Designing a nanobody against an RNA-binding protein

A tyrosine stands on a helix of this RNA-binding protein, in a site that mixes nonpolar side chains with charged ones and takes in nearby loops and a strand.

Target sequence: MELVIKDRLYIPALLPKEGNFRQFNTKKEILRKIEITSEERECVGLKENQETKRIEWDTEKEVPLLIEFTSEEMNYLKQSFEKISDEQLPDDMWTVVEKIYNAIQDGKTE

Starting nanobody: DVQLQASGGGSVQAGGSLRLSCVASQNLDDSQLVGWYRQVPGSQRERVALIGNGLLDDAGSVEGRFTISRDNAKNSIYLQMNNLKPEDSAVYYCRALWDDAYWGQGTQVTVSS

Folding the sequences together gives this model.
């Protein structure tokens, strides 16, 4: 699936803060795969605006990241998003959830 | 595991301002999504602002009259409420996304016309 910087900023906050050892390791690998590198940060000018305290970057300079998640990682993401489905989140966070959830369902080929 | 306690409510006339505080029982890191919520008796809780992970959302929920901010040194999150209206009267709560549904007592805001 393809993830942009917004997706990669939102995903860590949408995952559980606890779990068993297997879930912890699955989460750690997901976070490693989506990590925004120092080179990417410099390229897009990723920074905190000192006046608004918001994270800003140049979306015209970003390149979507092509990521392959394992079946276990995809299942962890799906289950995590299902657990928060009743939370009141901003629409642009739900857009990230929907994008990933749909990509998981489309990749499901049994 | 992280408990959040809201405070700073009170009575104010319409047009006034209040600043609510949300203090964590333990270190509050940037990965924690924390929301401010309000509830009028007989209604569901409504999220009015969200902050965490380098992102924040306090736009669109209350016509831009509320501003959320974080002070990690004090393990605190603030809600600045300006130009208050009687319809803002409610019990206000703060809660982290992945915490148990432990709301605490909240803090009452009453806006008189």

All structures and effects on binding described here come from computation, not measurement. Residues are numbered sequentially along each chain, not by an antibody scheme. Substitutions are always in the nanobody, and each design is built on and compared with the best design so far.

1. What does G54D do in CDR2? Prediction: It is expected to reduce affinity. Binder G54 forms a backbone-to-backbone hydrogen bond with target I55, on the strand. Aspartate may bring an unwelcome charge here, but the variant has no reliable pose to confirm this.

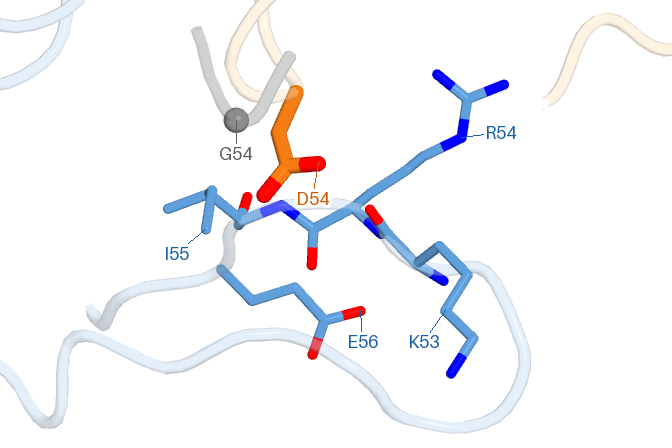
G54D overlaid on the earlier pose near target R54 and I55, with the old side chain gray, the new one orange and target residues blue. Each close-up shows one of several predicted models, with close polar atoms joined by dashes; the text follows the consensus of the predictions, so the two can differ.

2. How does R95F in CDR3 fare? Prediction: Affinity is expected to fall sharply. Binder R95 makes a salt bridge with target E87, which phenylalanine cannot do. That loss is a likely cause, though the new binding arrangement is uncertain.

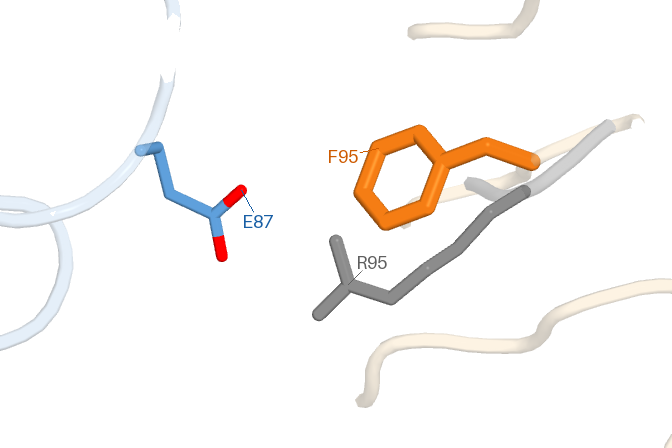
R95F overlaid on the earlier pose beside target E87.

3. What follows from L97P in CDR3? Prediction: Lower affinity is expected. Binder L97 rests against target L14 and E87. Proline has less reach and restricts the backbone, either of which could matter; no dependable pose emerges.

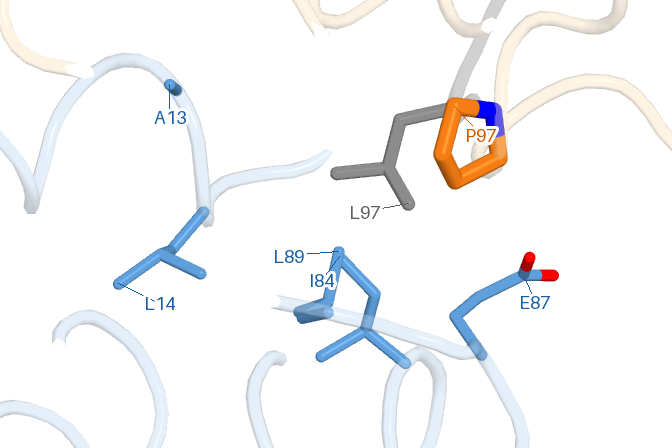
L97P near target L14, I84 and E87.

4. What about G54F in CDR2? Prediction: Affinity is expected to stay about the same. The ring meets target L9, Y10 and I55, but the backbone bond to target I55 goes, as does the bond from binder N53 to target L9. Gains and losses may cancel, and the starting design stays.

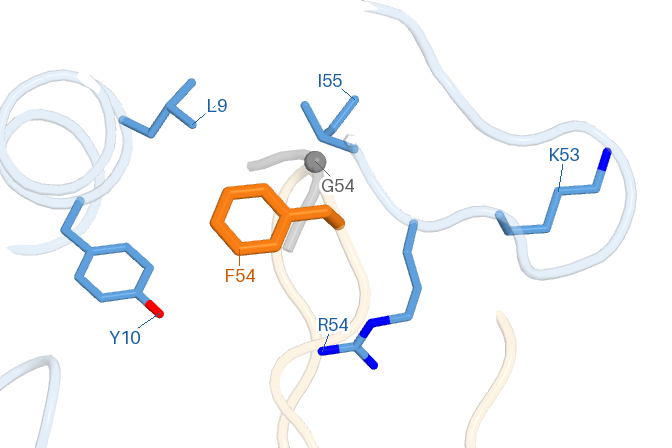
G54F with target L9, Y10 and I55.

5. Does L50V in CDR2 matter? Prediction: The substitution is expected to reduce affinity. Binder L50 lies against target P90 and M93. The shorter valine may not reach this nonpolar pair, although its placement is unresolved.

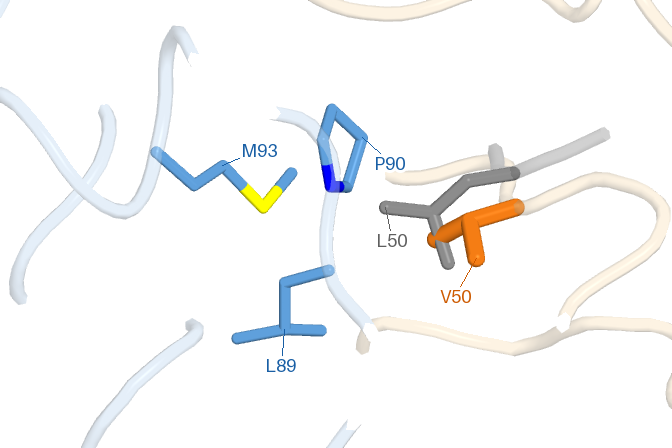
L50V near target P90 and M93.

6. What do G52F, L55I and L56I do together in CDR2? Prediction: They are expected to enhance affinity greatly. Where glycine had no stable contact, binder F52 covers target Y10, A13 and M93. Binder I55 keeps target Y10 and trades target L9 for target I55, while binder I56 still holds target R54. Added nonpolar burial is a plausible reason, though this design cannot apportion credit. All three are carried forward.

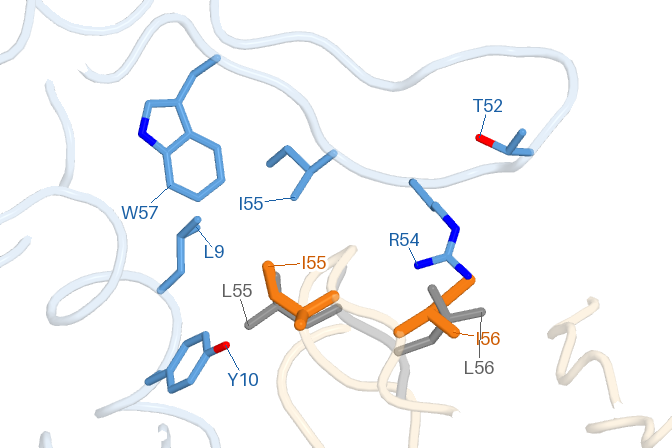
L55I and L56I with target L9, Y10, R54 and I55.

7. How about S31N in CDR1 with F52M and D57A in CDR2? Prediction: A large loss of affinity is expected. Binder N31 gains a firmer contact with target P12, but M52 retains only target A13, and A57 gives up target P90 for a backbone bond to target R54. The hydrogen bonds of binder N53 and G54 also vanish, suggesting a less well seated CDR2.

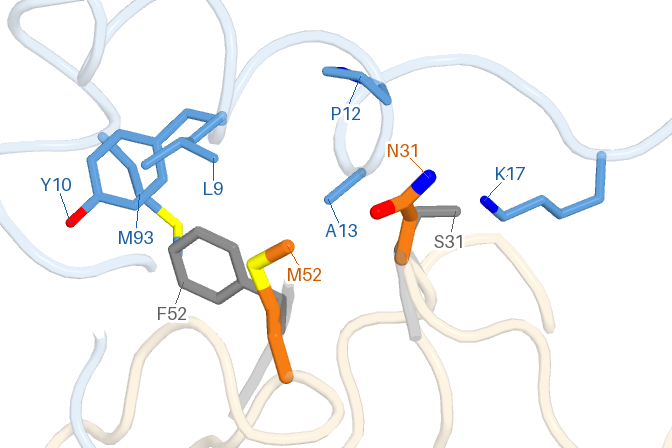
F52M and S31N among target Y10, P12, A13 and M93.

8. What comes of F52V and D57N in CDR2 with W98D in CDR3? Prediction: The set is expected to reduce affinity. Binder W98 bonds to the backbone of target L14 and L15 and nestles against them and target P16, S80, K83 and I84; aspartate merely grazes target K17. Binder V52 loses target M93, while N57 keeps target P90. Emptying the tryptophan's place probably contributes.

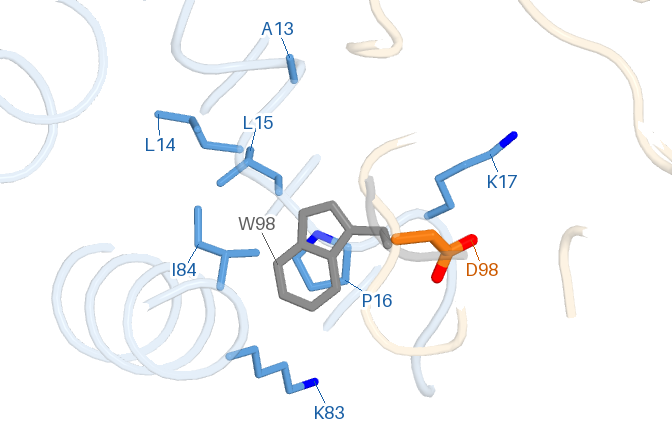
W98D near target L14, L15, P16, K17, K83 and I84.

9. What is the effect of D58Y in CDR2? Prediction: It is expected to enhance affinity. Binder D58 has a salt bridge with target R54, which tyrosine only brushes, and binder I56 loses its backbone bond to the same arginine. The contacts do not explain the gain. Y58 joins the best design so far.

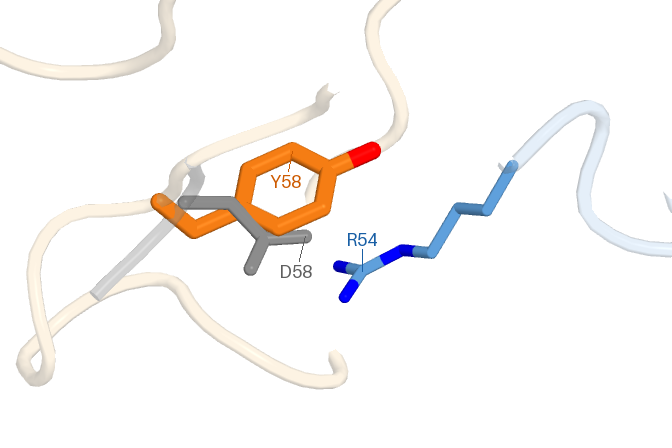
D58Y beside target R54.

10. How do L50Y, F52V and G54P fare in CDR2? Prediction: Affinity is expected to drop steeply. No trustworthy pose results. Tyrosine may crowd target P90, valine offers less surface to target Y10, A13 and M93, and proline lacks the backbone NH that could bond to the target strand.

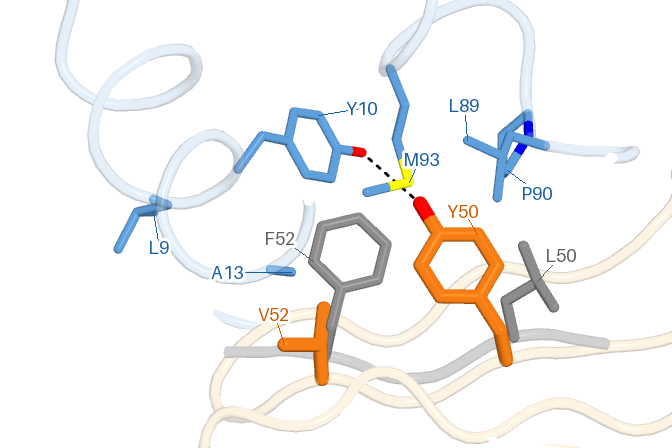
L50Y and F52V near target Y10, A13, P90 and M93.

11. What happens with S31A in CDR1 and W98Y and D99N in CDR3? Prediction: Much lower affinity is expected. Binder Y98 keeps none of tryptophan's steady contacts, A31 remains marginal, and the nanobody shifts. Binder N99 gains hydrogen bonds to target E18 and K83, apparently too little compensation.

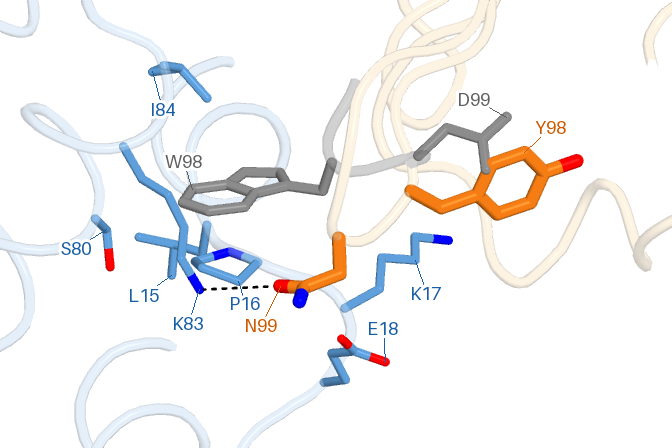
W98Y and D99N with target L15, P16, E18 and K83.

12. What of L50W and G54V in CDR2 with W98L in CDR3? Prediction: These are expected to reduce affinity markedly. The pose is unreliable, so causes are tentative. Leucine cannot make tryptophan's side-chain hydrogen bonds to the target backbone, and the other substitutions add bulk beside target P90 and I55.

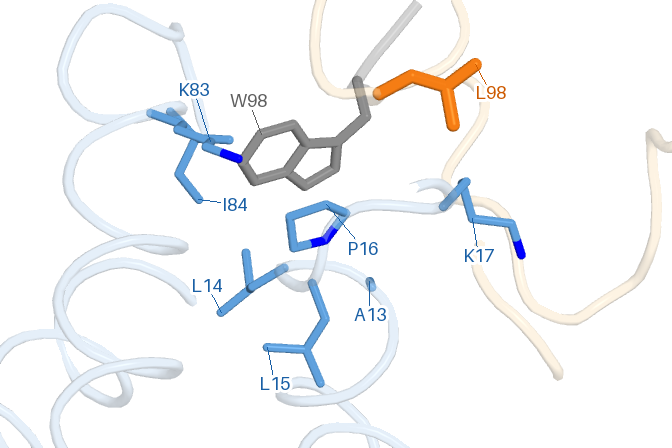
W98L near target L14, L15, P16 and I84.

13. How does L33A in CDR1 combine with N53L and I55L in CDR2? Prediction: Expected affinity falls a long way. Binder A33 loses leucine's contacts with target L89 and M93, and L53 loses asparagine's bond to the backbone of target L9. Binder L55 adds a contact with target L9, which seems not to offset these losses.

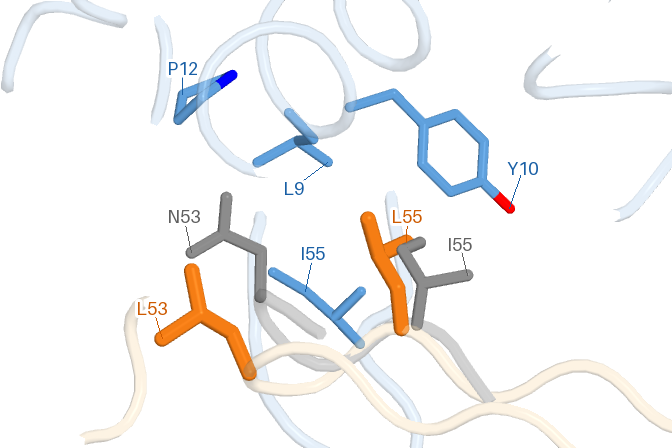
I55L and N53L with target L9, Y10 and I55.

14. What results from S31N in CDR1 with I55Y and Y58F in CDR2? Prediction: A major reduction in affinity is expected. Binder positions 31 and 58 still make only glancing contact. Binder Y55 keeps target Y10 but loses target I55, and binder N53 and Y37 lose their bonds to the target backbone. The larger ring may unsettle CDR2, but it is not tested alone.

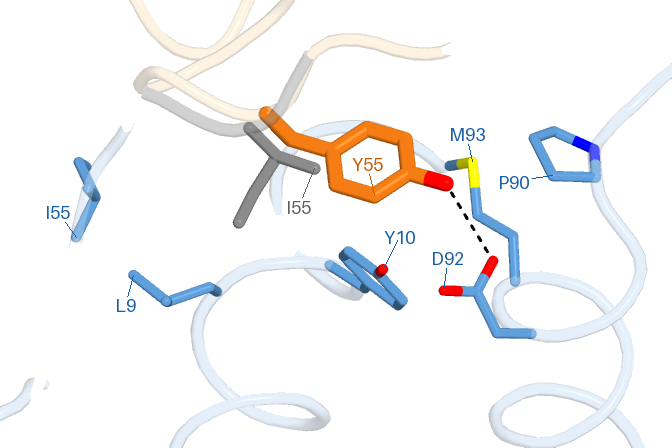
I55Y near target L9, Y10 and I55.

15. What do S31A in CDR1, F52V in CDR2 and W98Y in CDR3 do? Prediction: They are expected to reduce affinity substantially. Binder A31 has no lasting contact, and V52 loses target A13. Y98 again finds no stable hold, suggesting that an aromatic ring alone does not reproduce tryptophan's fit.

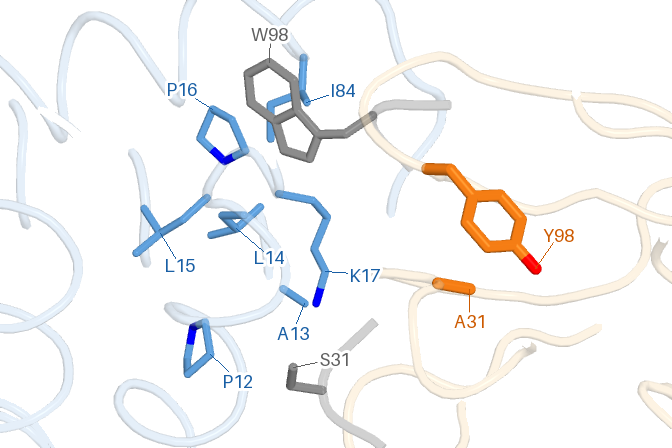
W98Y and S31A near target A13, L14, L15 and P16.

16. What does F52M in CDR2 do alone? Prediction: Affinity is expected to decline severely. Methionine touches target Y10, A13 and M93 just as phenylalanine does, so the contacts give no explanation. A flat, rigid ring may fit this patch better than a flexible chain.

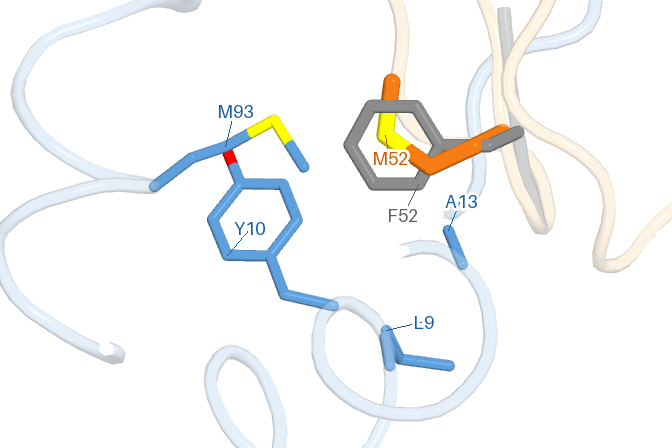
F52M with target Y10, A13 and M93.

17. How do S31L and Q32W in CDR1 fare with D100G in CDR3? Prediction: Together they are expected to enhance affinity. Binder L31 makes a backbone hydrogen bond to target K17, which serine only skimmed, and W32 lies against that lysine as glutamine did. Position 100 has no steady contact either way. An unfavorable approach of binder D1 to target E18, both negative, also disappears. No single substitution can be credited, and all three are kept.

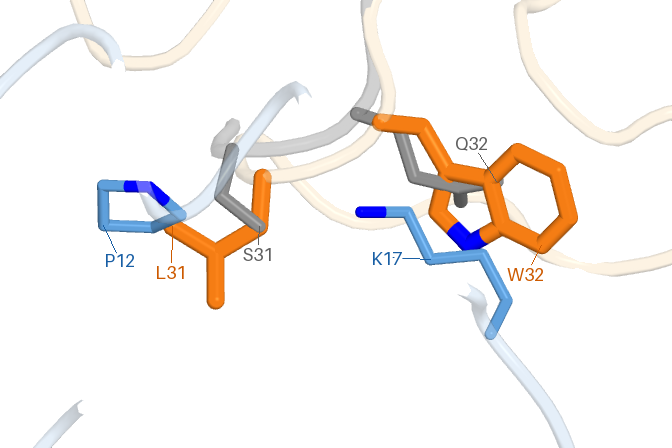
S31L and Q32W beside target P12 and K17.

18. What follows from L31Y in CDR1 with I55R and D57N in CDR2? Prediction: A steep fall in affinity is expected. The earlier residues meet target K17, Y10, I55 and P90, but the variant has no convincing pose. Arginine may be ill suited to the largely nonpolar spot between target Y10 and I55.

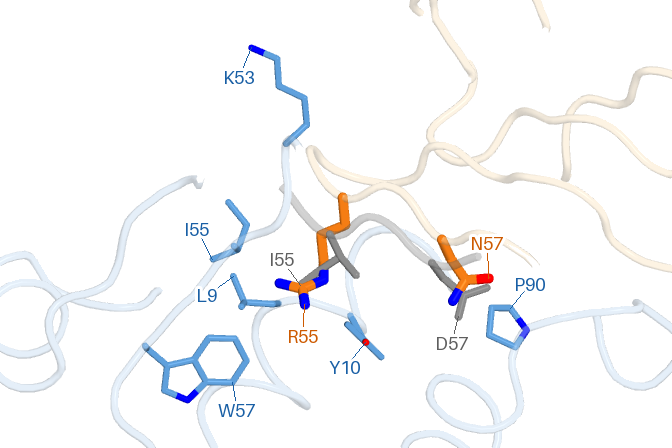
I55R and D57N near target Y10, I55 and P90.

19. What about I55M and I56D in CDR2 with L97G in CDR3? Prediction: They are expected to reduce affinity greatly. Glycine removes the side chain lying against target L14, I84 and E87, while the other substitutions replace isoleucines beside target Y10 and the strand. Lost packing is plausible, but the pose is too uncertain to tell.

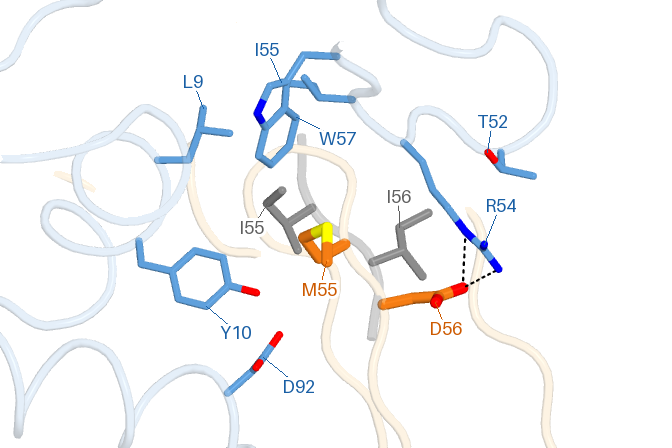
I55M and I56D near target Y10, R54 and I55.

The best design overall is design 17, which carries S31L, Q32W, G52F, L55I, L56I, D58Y and D100G. It has a confidently modelled interface and is predicted to bind far better than the start.

Final nanobody: DVQLQASGGGSVQAGGSLRLSCVASQNLDDLWLVGWYRQVPGSQRERVALIFNGIIDYAGSVEGRFTISRDNAKNSIYLQMNNLKPEDSAVYYCRALWDGAYWGQGTQVTVSS

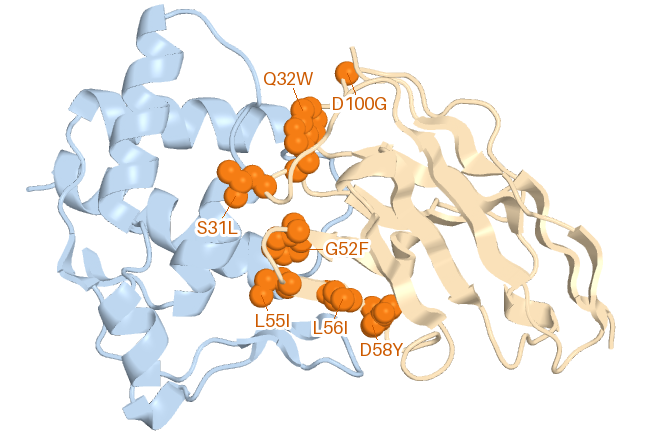
The final complex, with the target pale blue, the binder pale orange and side chains that differ from the start as orange spheres.

What does this target want from a binder? The predictions favor phenylalanine at binder 52 over target Y10, A13 and M93, arginine at 95 opposite target E87, and leucines at 50 and 97 against target P90 and L14. Single substitutions support each of these. At 58, beside target R54, they prefer tyrosine to aspartate despite the lost salt bridge.

On evidence from combined substitutions, they also favor tryptophan at binder 98 for packing and bonding to the target backbone, isoleucines at 55 and 56 along the target strand, leucine at 33 against target L89 and M93, asparagine at 53 by target L9, and L31 with W32 beside target K17. Binder 54 accepts glycine or phenylalanine. The predictions argue against aspartate at 54, valine at 50, methionine at 52, phenylalanine at 95 and proline at 97, and every design that gives up W98 is expected to lose affinity.